# Designing a minibinder for a bacterial glycosyltransferase domain

The target is a bacterial protein with a glycosyltransferase subfamily 4-like N-terminal domain. Its site is largely helices and loops, mixing aliphatic and aromatic side chains with several basic ones.

Target sequence: MNVGIDISQVVYEGTGVGRYVREMVKQIIQLDTNNTYVLFGSSLRQRNKLETFCDEVKNSNPSVKTVIISLPPTILDWLWNILHIIPIPWFTGPLDVFWSSDWTQPPLGKGVRGITTIHDVSFLHYPESFDKTIISVQNHRLKWAKRECQHFLCDSEATKRDAEKLLHIDPSRLSVIYPGYSSALNT

The helical, 90-residue starting binder: EDDFKELFEFFENKDIFKDMYSKAFGGGVSDDPFELVEKALKYTKDNTDDKDLMKEKRDALKSTYKKGKKEGLLTEKEKKRFNKLLKVLE

Modelled complex:
């Protein structure tokens, strides 16, 4: 299968989400040699961090393809979360599966299955503690993800319960995947 | 807000748009962000019969345009270009 992964969040070094994406991608590429991977990333101001990560991954697995563009998060939010135009295969080429970031949900295109990660839903529990832009981005992104993604990955059982209760996602579409679980399965 | 201002600055940044256009259209050359958005809107319209979906996209584009006007972020040329995009979705 052709599997696309949005790695844009790796530019946020020192964050939980950035570490999650870095570790999960490295583990997937190491453990799964049966699929073709296309790493997609976008950053205007931190493009060099995407390039460095992509080089690291390709050095360990030269069959991985990478596509880097220079759109800032605000533009991707507008194109993908708000207008929901420009399907991800326009950038990556043909895909069977696309794993979107926790910030944007592109249109997937015909025949592409969607996966996304829900790291937490604190903005639903404590909206007064979050910038209104963050709440707006997540609401728009999750609207599309709920309609179009087949499966949702959660960082914890608590997040999975919240996704069911607060986002109304059927539990059959939810799974808990801990960061580092693939390391525990080390062969 | 500052993030919304950056959106409208996108329409003036030829280098960022040219990179995106080349990747989206396989090496074609355009430095016009309205042209990319227009092509994507036409593609969407041509590939769906869902009238509610098209209405959502039209309303979202209209809301973007109204905010840009209210905040003084659009030139007269850009206002004309946004109106052309809205007509694609009619």
């Amino acid at each position: 299968m052709n599997v696309g992964i949005d790695i844009s969040q790796v530019v946020y070094e020192g964050t939980g989400v950035g570490r999650y994406v870095r570790e999960m991608v490295k583990q997937i590429i190491q453990l799964d040699t049966n699929n073709t991977y296309v790493l997609f990333g976008s950053s205007l101001r931190q493009r060099n961090k995407l390039e460095t990560f992509c080089d690291e991954v390709k050095n360990s697995n030269p069959s991985v393809k990478t596509v880097i563009i220079s759109l800032p998060p605000t533009i991707l939010d507008w194109l993908w979360n708000i207008l929901h135009i420009i399907p991800i295969p326009w950038f990556t080429g043909p895909l069977d599966v696309f794993w979107s970031s926790d910030w944007t949900q592109p249109p997937l295109g015909k025949g592409v299955r969607g996966i996304t990660t829900i790291h937490d839903v604190s903005f639903l529990h404590y909206p007064e503690s979050f910038d209104k832009t963050i709440i707006s981005v997540q609401n728009h992104r999750l609207k599309w993800a709920k309609r179009e993604c087949q499966h949702f990955l959660c960082d914890s059982e608590a997040t999975k319960r919240d996704a069911e209760k607060l986002l109304h996602i059927d539990p059959s579409r939810l799974s808990v995947i801990y960061p580092g679980y693939s390391s525990a399965l080390n062969t | 807000e500052d993030d919304f201002k950056e959106l409208f600055e996108f329409f003036e940044n030829k280098d960022i748009f040219k990179d995106m256009y080349s990747k989206a259209f396989g090496g074609g050359v355009s430095d016009d962000p309205f042209e990319l958005v227009e092509k994507a809107l036409k593609y969407t319209k041509d590939n769906t019969d869902d009238k509610d979906l098209m209405k959502e996209k039209r309303d979202a584009l209209k809301s973007t345009y109204k905010k840009g006007k209210k905040e003084g972020l659009l030139t007269e040329k850009e206002k004309k270009r946004f109106n052309k995009l809205l007509k694609v979705l009619e």

All structures are predicted, and each effect comes from comparing modelled interfaces rather than from measurement. Swaps are always in the binder, and each variant is compared with the parent sequence, the best design so far.

## 1. What do E to K at position 6 and L to Q at 61 do?

Binder E6 forms a salt bridge with target R45, hydrogen-bonds to T74 and touches P72, while binder L61 meets target L83. Computed binding drops sharply, leaving no reliable pose. Charge reversal and lost hydrophobic contact could both contribute.

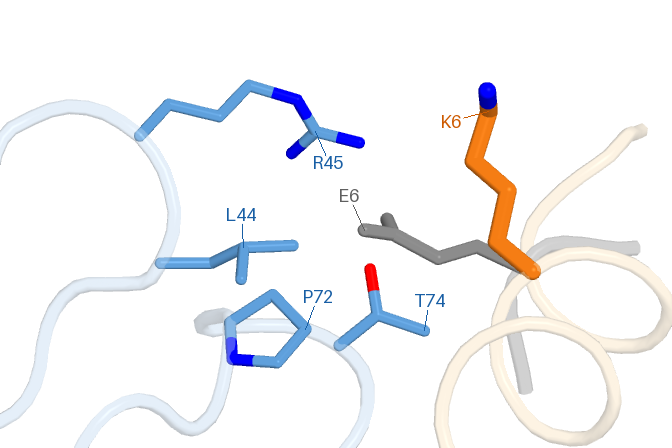
E to K at 6 near target R45, P72 and T74, with the old side chain gray, the new orange and the target blue. Only one of the repeated predictions is pictured each time, with dashes for its possible hydrogen bonds; the text counts only contacts that most of the models share.

## 2. How about D to A at position 3, K to Y at 57, A to K at 60 and F to Y at 82?

K57 hydrogen-bonds to the backbone of target L83 and H84, A60 touches target I82, and the other two make marginal contact. The predicted effect is strongly negative. No convincing complex emerges, perhaps because tyrosine cannot reproduce lysine's bonds.

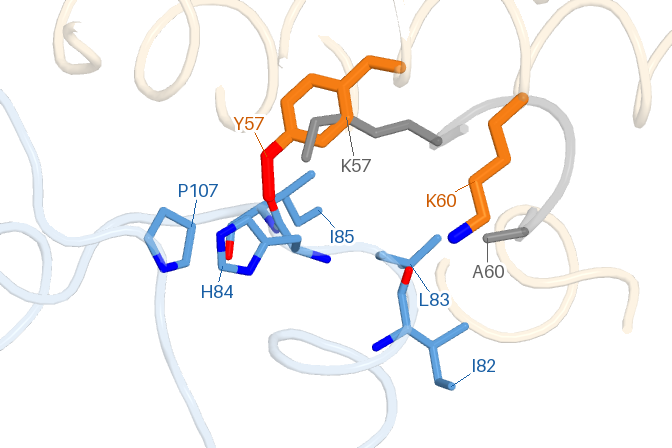
K to Y at 57 and A to K at 60 near target I82, L83 and H84.

## 3. What follows F to H at position 11, I to V at 16, V to L at 37 and K to E at 57?

F11 and V37 meet target W78, I16 meets L44 and L71, and K57 holds the target backbone. These swaps are expected to reduce affinity greatly, and the pose becomes uncertain. Glutamate plausibly suits backbone carbonyls poorly, though no swap is isolated.

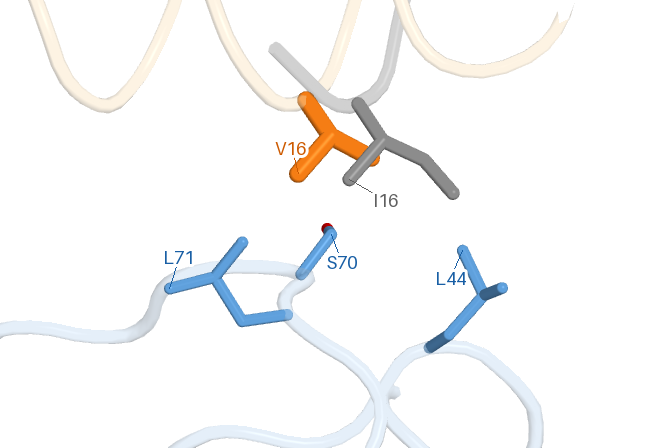
I to V at 16 near target L44, S70 and L71.

## 4. What about D to N at position 19 and Y to P at 43?

D19 grazes target R47 and residues 68–70, and Y43 rests on target W90. Computed binding goes far down. Neither replacement keeps steady contact, and the binder shifts. Proline removes an aromatic ring and probably disturbs the third helix.

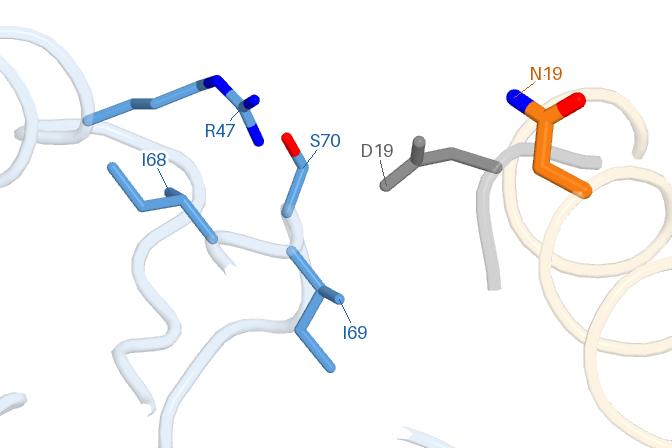
D to N at 19 near target R47, I68, I69 and S70.

## 5. What do L to S at position 7 and L to F at 36 bring?

L7 lies against target I75 and W78, and L36 against I86. A large loss of affinity is predicted. Although F36 adds target W90, S7 only brushes its neighbours, suggesting serine is too small and polar here.

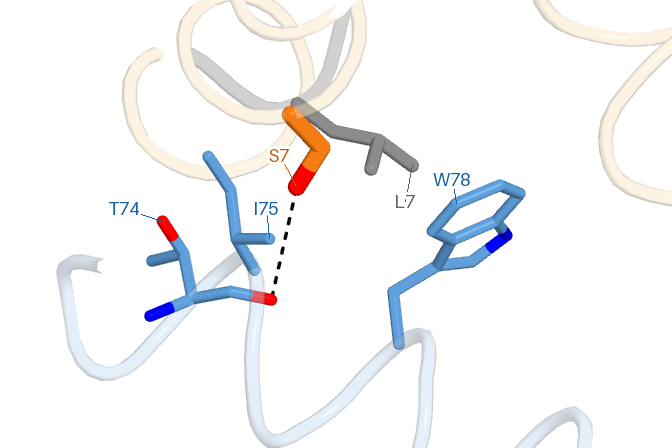
L to S at 7 near target T74, I75 and W78.

## 6. Do A to G at position 24 and T to V at 44 matter?

A24 touches target F91, and T44 skims I85. Computed binding holds about level. G24 loses steady contact and V44 remains marginal, so neither position seems decisive here.

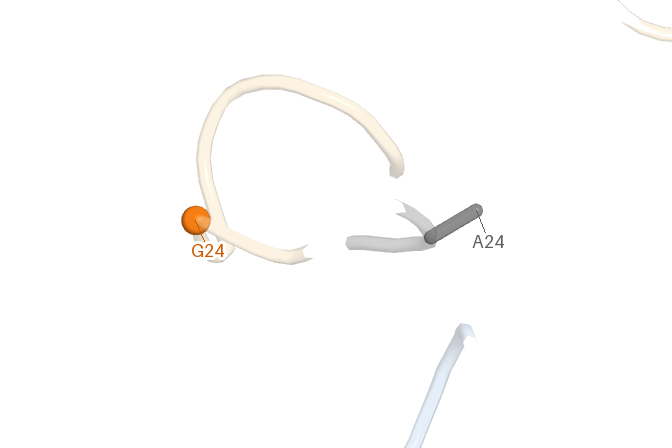
A to G at 24, with no target residue close enough to draw.

## 7. How do E to D at position 1 and F to L at 11 fare?

E1 has no steady partner, while F11 contacts target W78. The predicted effect is roughly neutral. L11 still reaches W78, so an aromatic ring appears unnecessary.

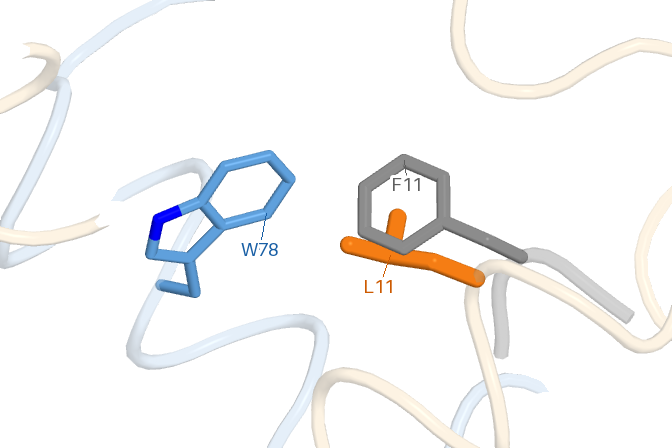
F to L at 11 beside target W78.

## 8. What happens with L to I at position 7 and K to R at 57?

L7 contacts target I75 and W78, and K57 bonds to the backbone of L83 and H84. Computed binding goes up, making this the parent sequence. I7 retains W78, while R57 keeps both bonds and adds packing against target L83 and W144. Arginine's broad, flat tip may help, though the swaps share credit.

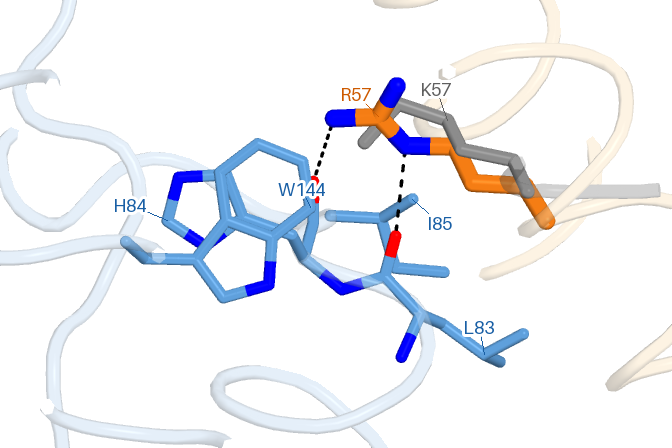
K to R at 57 near target L83, H84 and W144.

## 9. What about L to N at position 36 and R to I at 57?

L36 now covers target I86 and W90, and R57 grips the backbone at L83 and H84. The predicted effect is heavily negative, with no dependable pose. Asparagine likely suits that hydrophobic surface poorly, and isoleucine's side chain cannot hydrogen-bond.

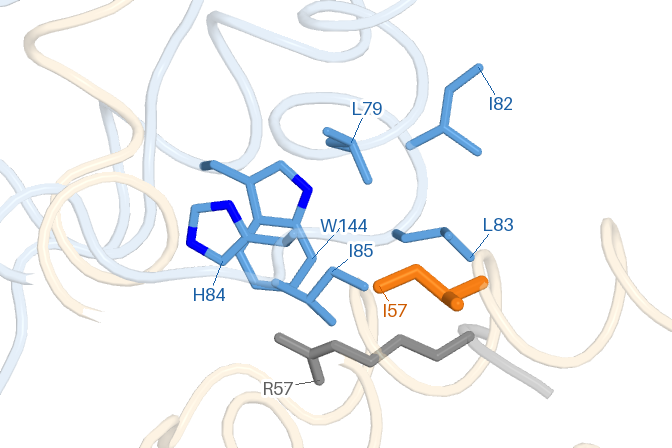
R to I at 57 near target L83, H84 and W144.

## 10. Where do I to A at position 7 and F to Y at 25 lead?

I7 sits on target W78, and F25 on W90. Computed binding falls steeply. Y25 retains W90, but A7 merely grazes I75. As with serine, lost bulk at 7 is a likely cause.

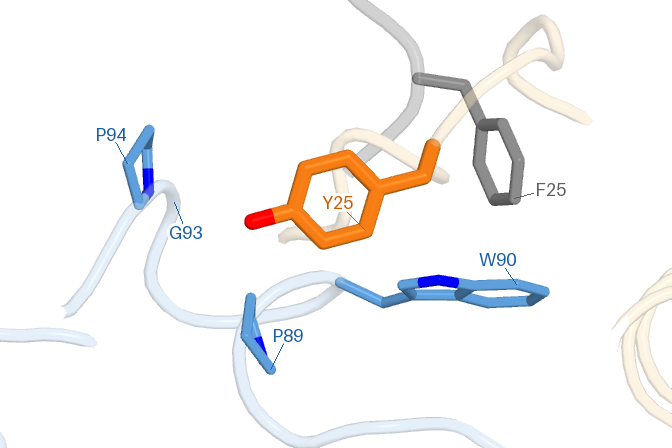
F to Y at 25 near target P89, W90 and G93.

## 11. And I to V at position 7 with K to N at 39?

I7 meets target W78, while K39 brushes W90. Expected affinity is essentially unchanged. N39 stays peripheral, and V7 reaches both I75 and W78, so a small branched hydrophobe apparently suffices.

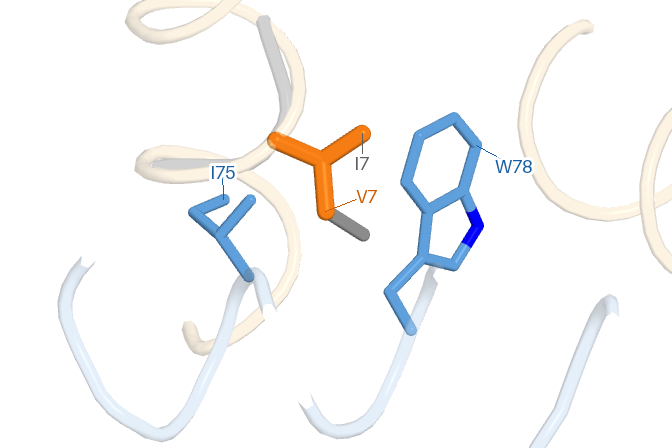
I to V at 7 near target I75 and W78.

## 12. What comes of D to E at position 3, I to E at 16, M to S at 20 and R to K at 58?

D3 touches target T74, I16 skims S70 and L71, M20 meets F91, and R58 has no steady partner. The combination is expected to enhance affinity and is carried forward. E3 keeps T74, E16 reaches L44, and S20 bonds to target S70's backbone and touches L71. Binder F17 gains target L44 and L71, suggesting that the second helix settles more snugly.

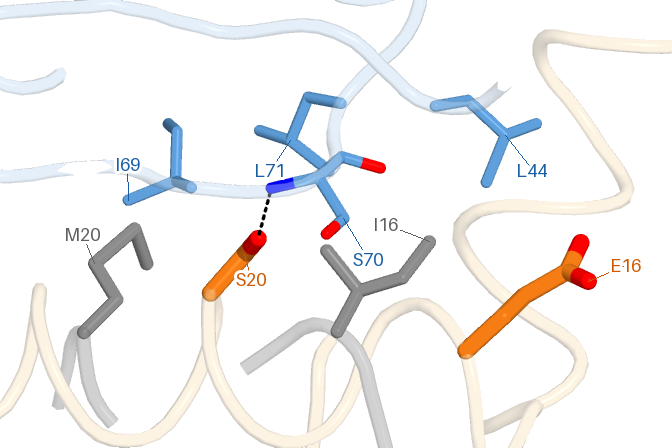
M to S at 20 and I to E at 16 near target L44, S70 and L71.

## 13. What follows F to R at position 11, L to R at 36, K to I at 39 and R to L at 57?

The old residues engage target W78, I86, W90 and the L83–H84 backbone. Computed binding plunges, and no placement is trustworthy. Putting charges at hydrophobic contacts while removing R57's hydrogen bonds offers several possible explanations.

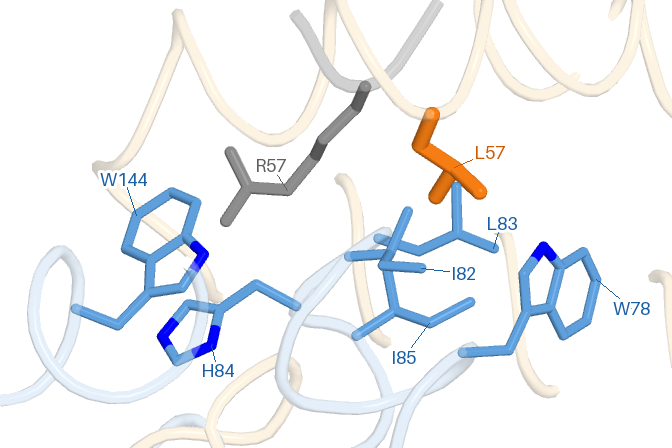
R to L at 57 near target L83, H84 and W144.

## 14. How do E to Q at position 3 and A to L at 60 fare?

E3 contacts target T74, and A60 lies at the edge of I82 and L83. The predicted effect is negative. Q3 keeps T74 and L60 packs against I82, so the contacts leave the decline unexplained.

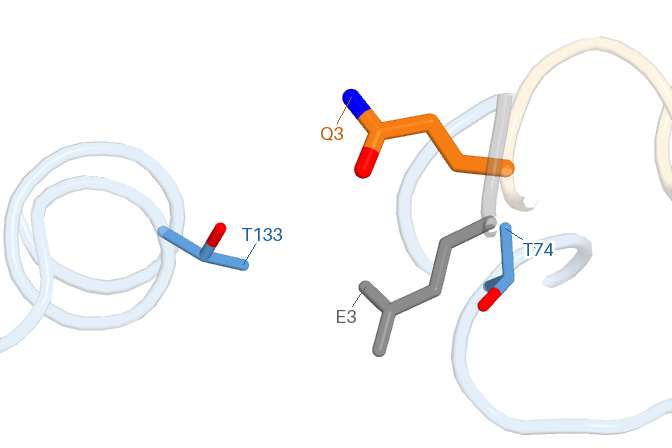
E to Q at 3 near target T74 and T133.

## 15. What about E to K at position 6, S to Q at 20, A to G at 24 and E to L at 78?

E6 pairs with target R45 and T74, S20 with S70's backbone, and A24 with F91, while binder E78 has no steady partner. Computed binding goes down. Q20 bonds to S70 and G24 skims W90, but K6 only grazes I75. The lost salt bridge and hydrogen bond at 6 are plausible causes.

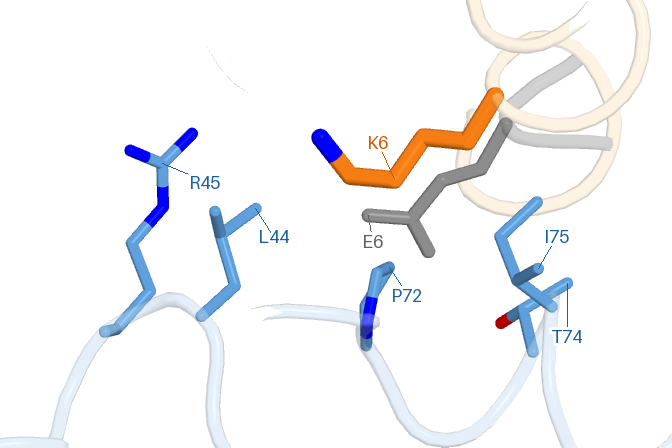
E to K at 6 near target R45, T74 and I75.

## 16. What do L to F at position 36 and E to M at 56 do?

L36 contacts target I86 and W90, and E56 forms a salt bridge with K143. The predicted effect is positive, and both swaps join the parent sequence. F36 adds target F91, while M56 lies along K143 and W144. Binder F25 also gains W90 and F91, including a backbone hydrogen bond to W90. Broader hydrophobic packing probably outweighs the lost charge pair.

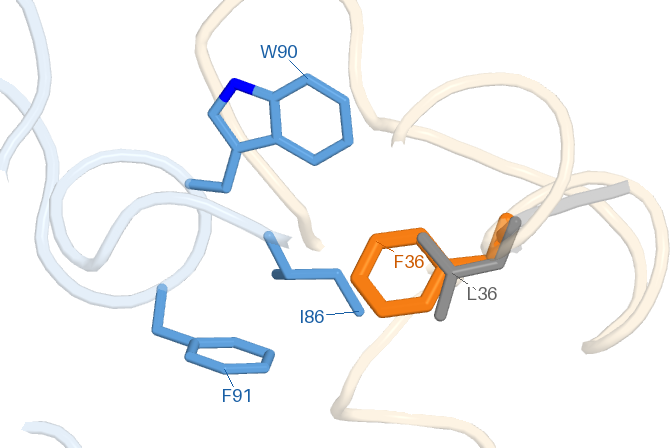
L to F at 36 near target I86, W90 and F91.

## 17. What happens with D to K at position 2 and M to E at 56?

D2 has no steady partner, while M56 covers target K143 and W144. This pair is expected to reduce affinity substantially. E56 restores the salt bridge but gives up W144. Since K2 makes no steady contact either, lost packing at 56 seems the likelier cause.

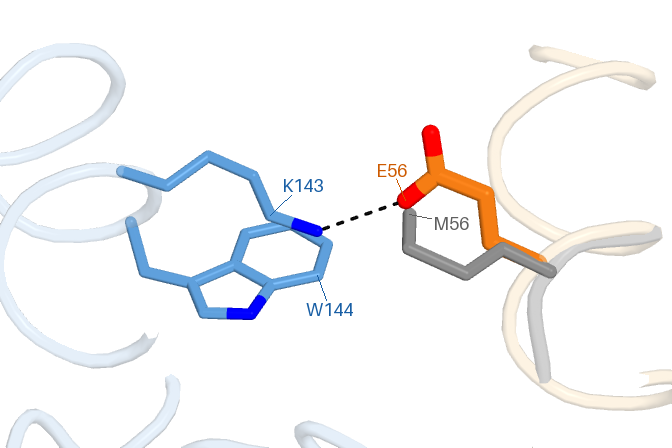
M to E at 56 near target K143 and W144.

## 18. What comes of F to Y at position 10, A to K at 24, L to F at 53 and L to M at 61?

F10 meets target L71 and I75, A24 skims W90, L53 touches W144, and L61 spans W78 and L83. Computed binding drops markedly. Y10, F53 and M61 keep those partners, while K24 has none. Binder F17 loses target L44 and I75, and F25 its backbone bond, hinting that the larger side chains disturb the fit.

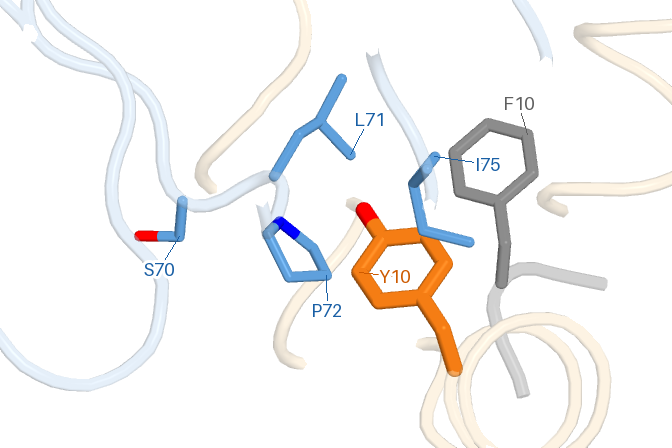
F to Y at 10 near target L71, P72 and I75.

## What this target wants

The best design is variant 16, with a confidently modelled interface and far better computed binding than the start: EDEFKEIFEFFENKDEFKDSYSKAFGGGVSDDPFEFVEKALKYTKDNTDDKDLMKMRKDALKSTYKKGKKEGLLTEKEKKRFNKLLKVLE

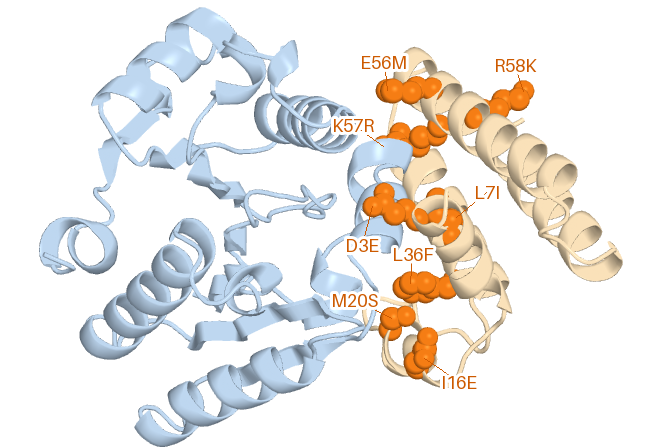
The final complex, with the target pale blue, the binder pale orange and changed side chains as orange spheres.

The predictions favor hydrophobic coverage of three target tryptophans. Around target W78, binder position 7 takes a branched hydrophobe, 11 takes F or L, and L61 adds packing. Target W90 is covered by binder F25, F36, A40 and Y43, and target W144 by binder L53 and M56. Binder F10 and F17 extend this coverage to target L71 and I75.

The favored polar contacts are binder E6, facing target R45 and T74, and R or K at 57, bonding to the target's L83–H84 backbone. Binder T64 also hydrogen-bonds to target W78, though it is never varied.

Since swaps always come in groups, the cautions are inferences. The predictions argue against alanine or serine at 7, lysine at 6, polar or charged residues at 36, proline at 43, glutamate in place of M56, and losing the basic side chain at 57.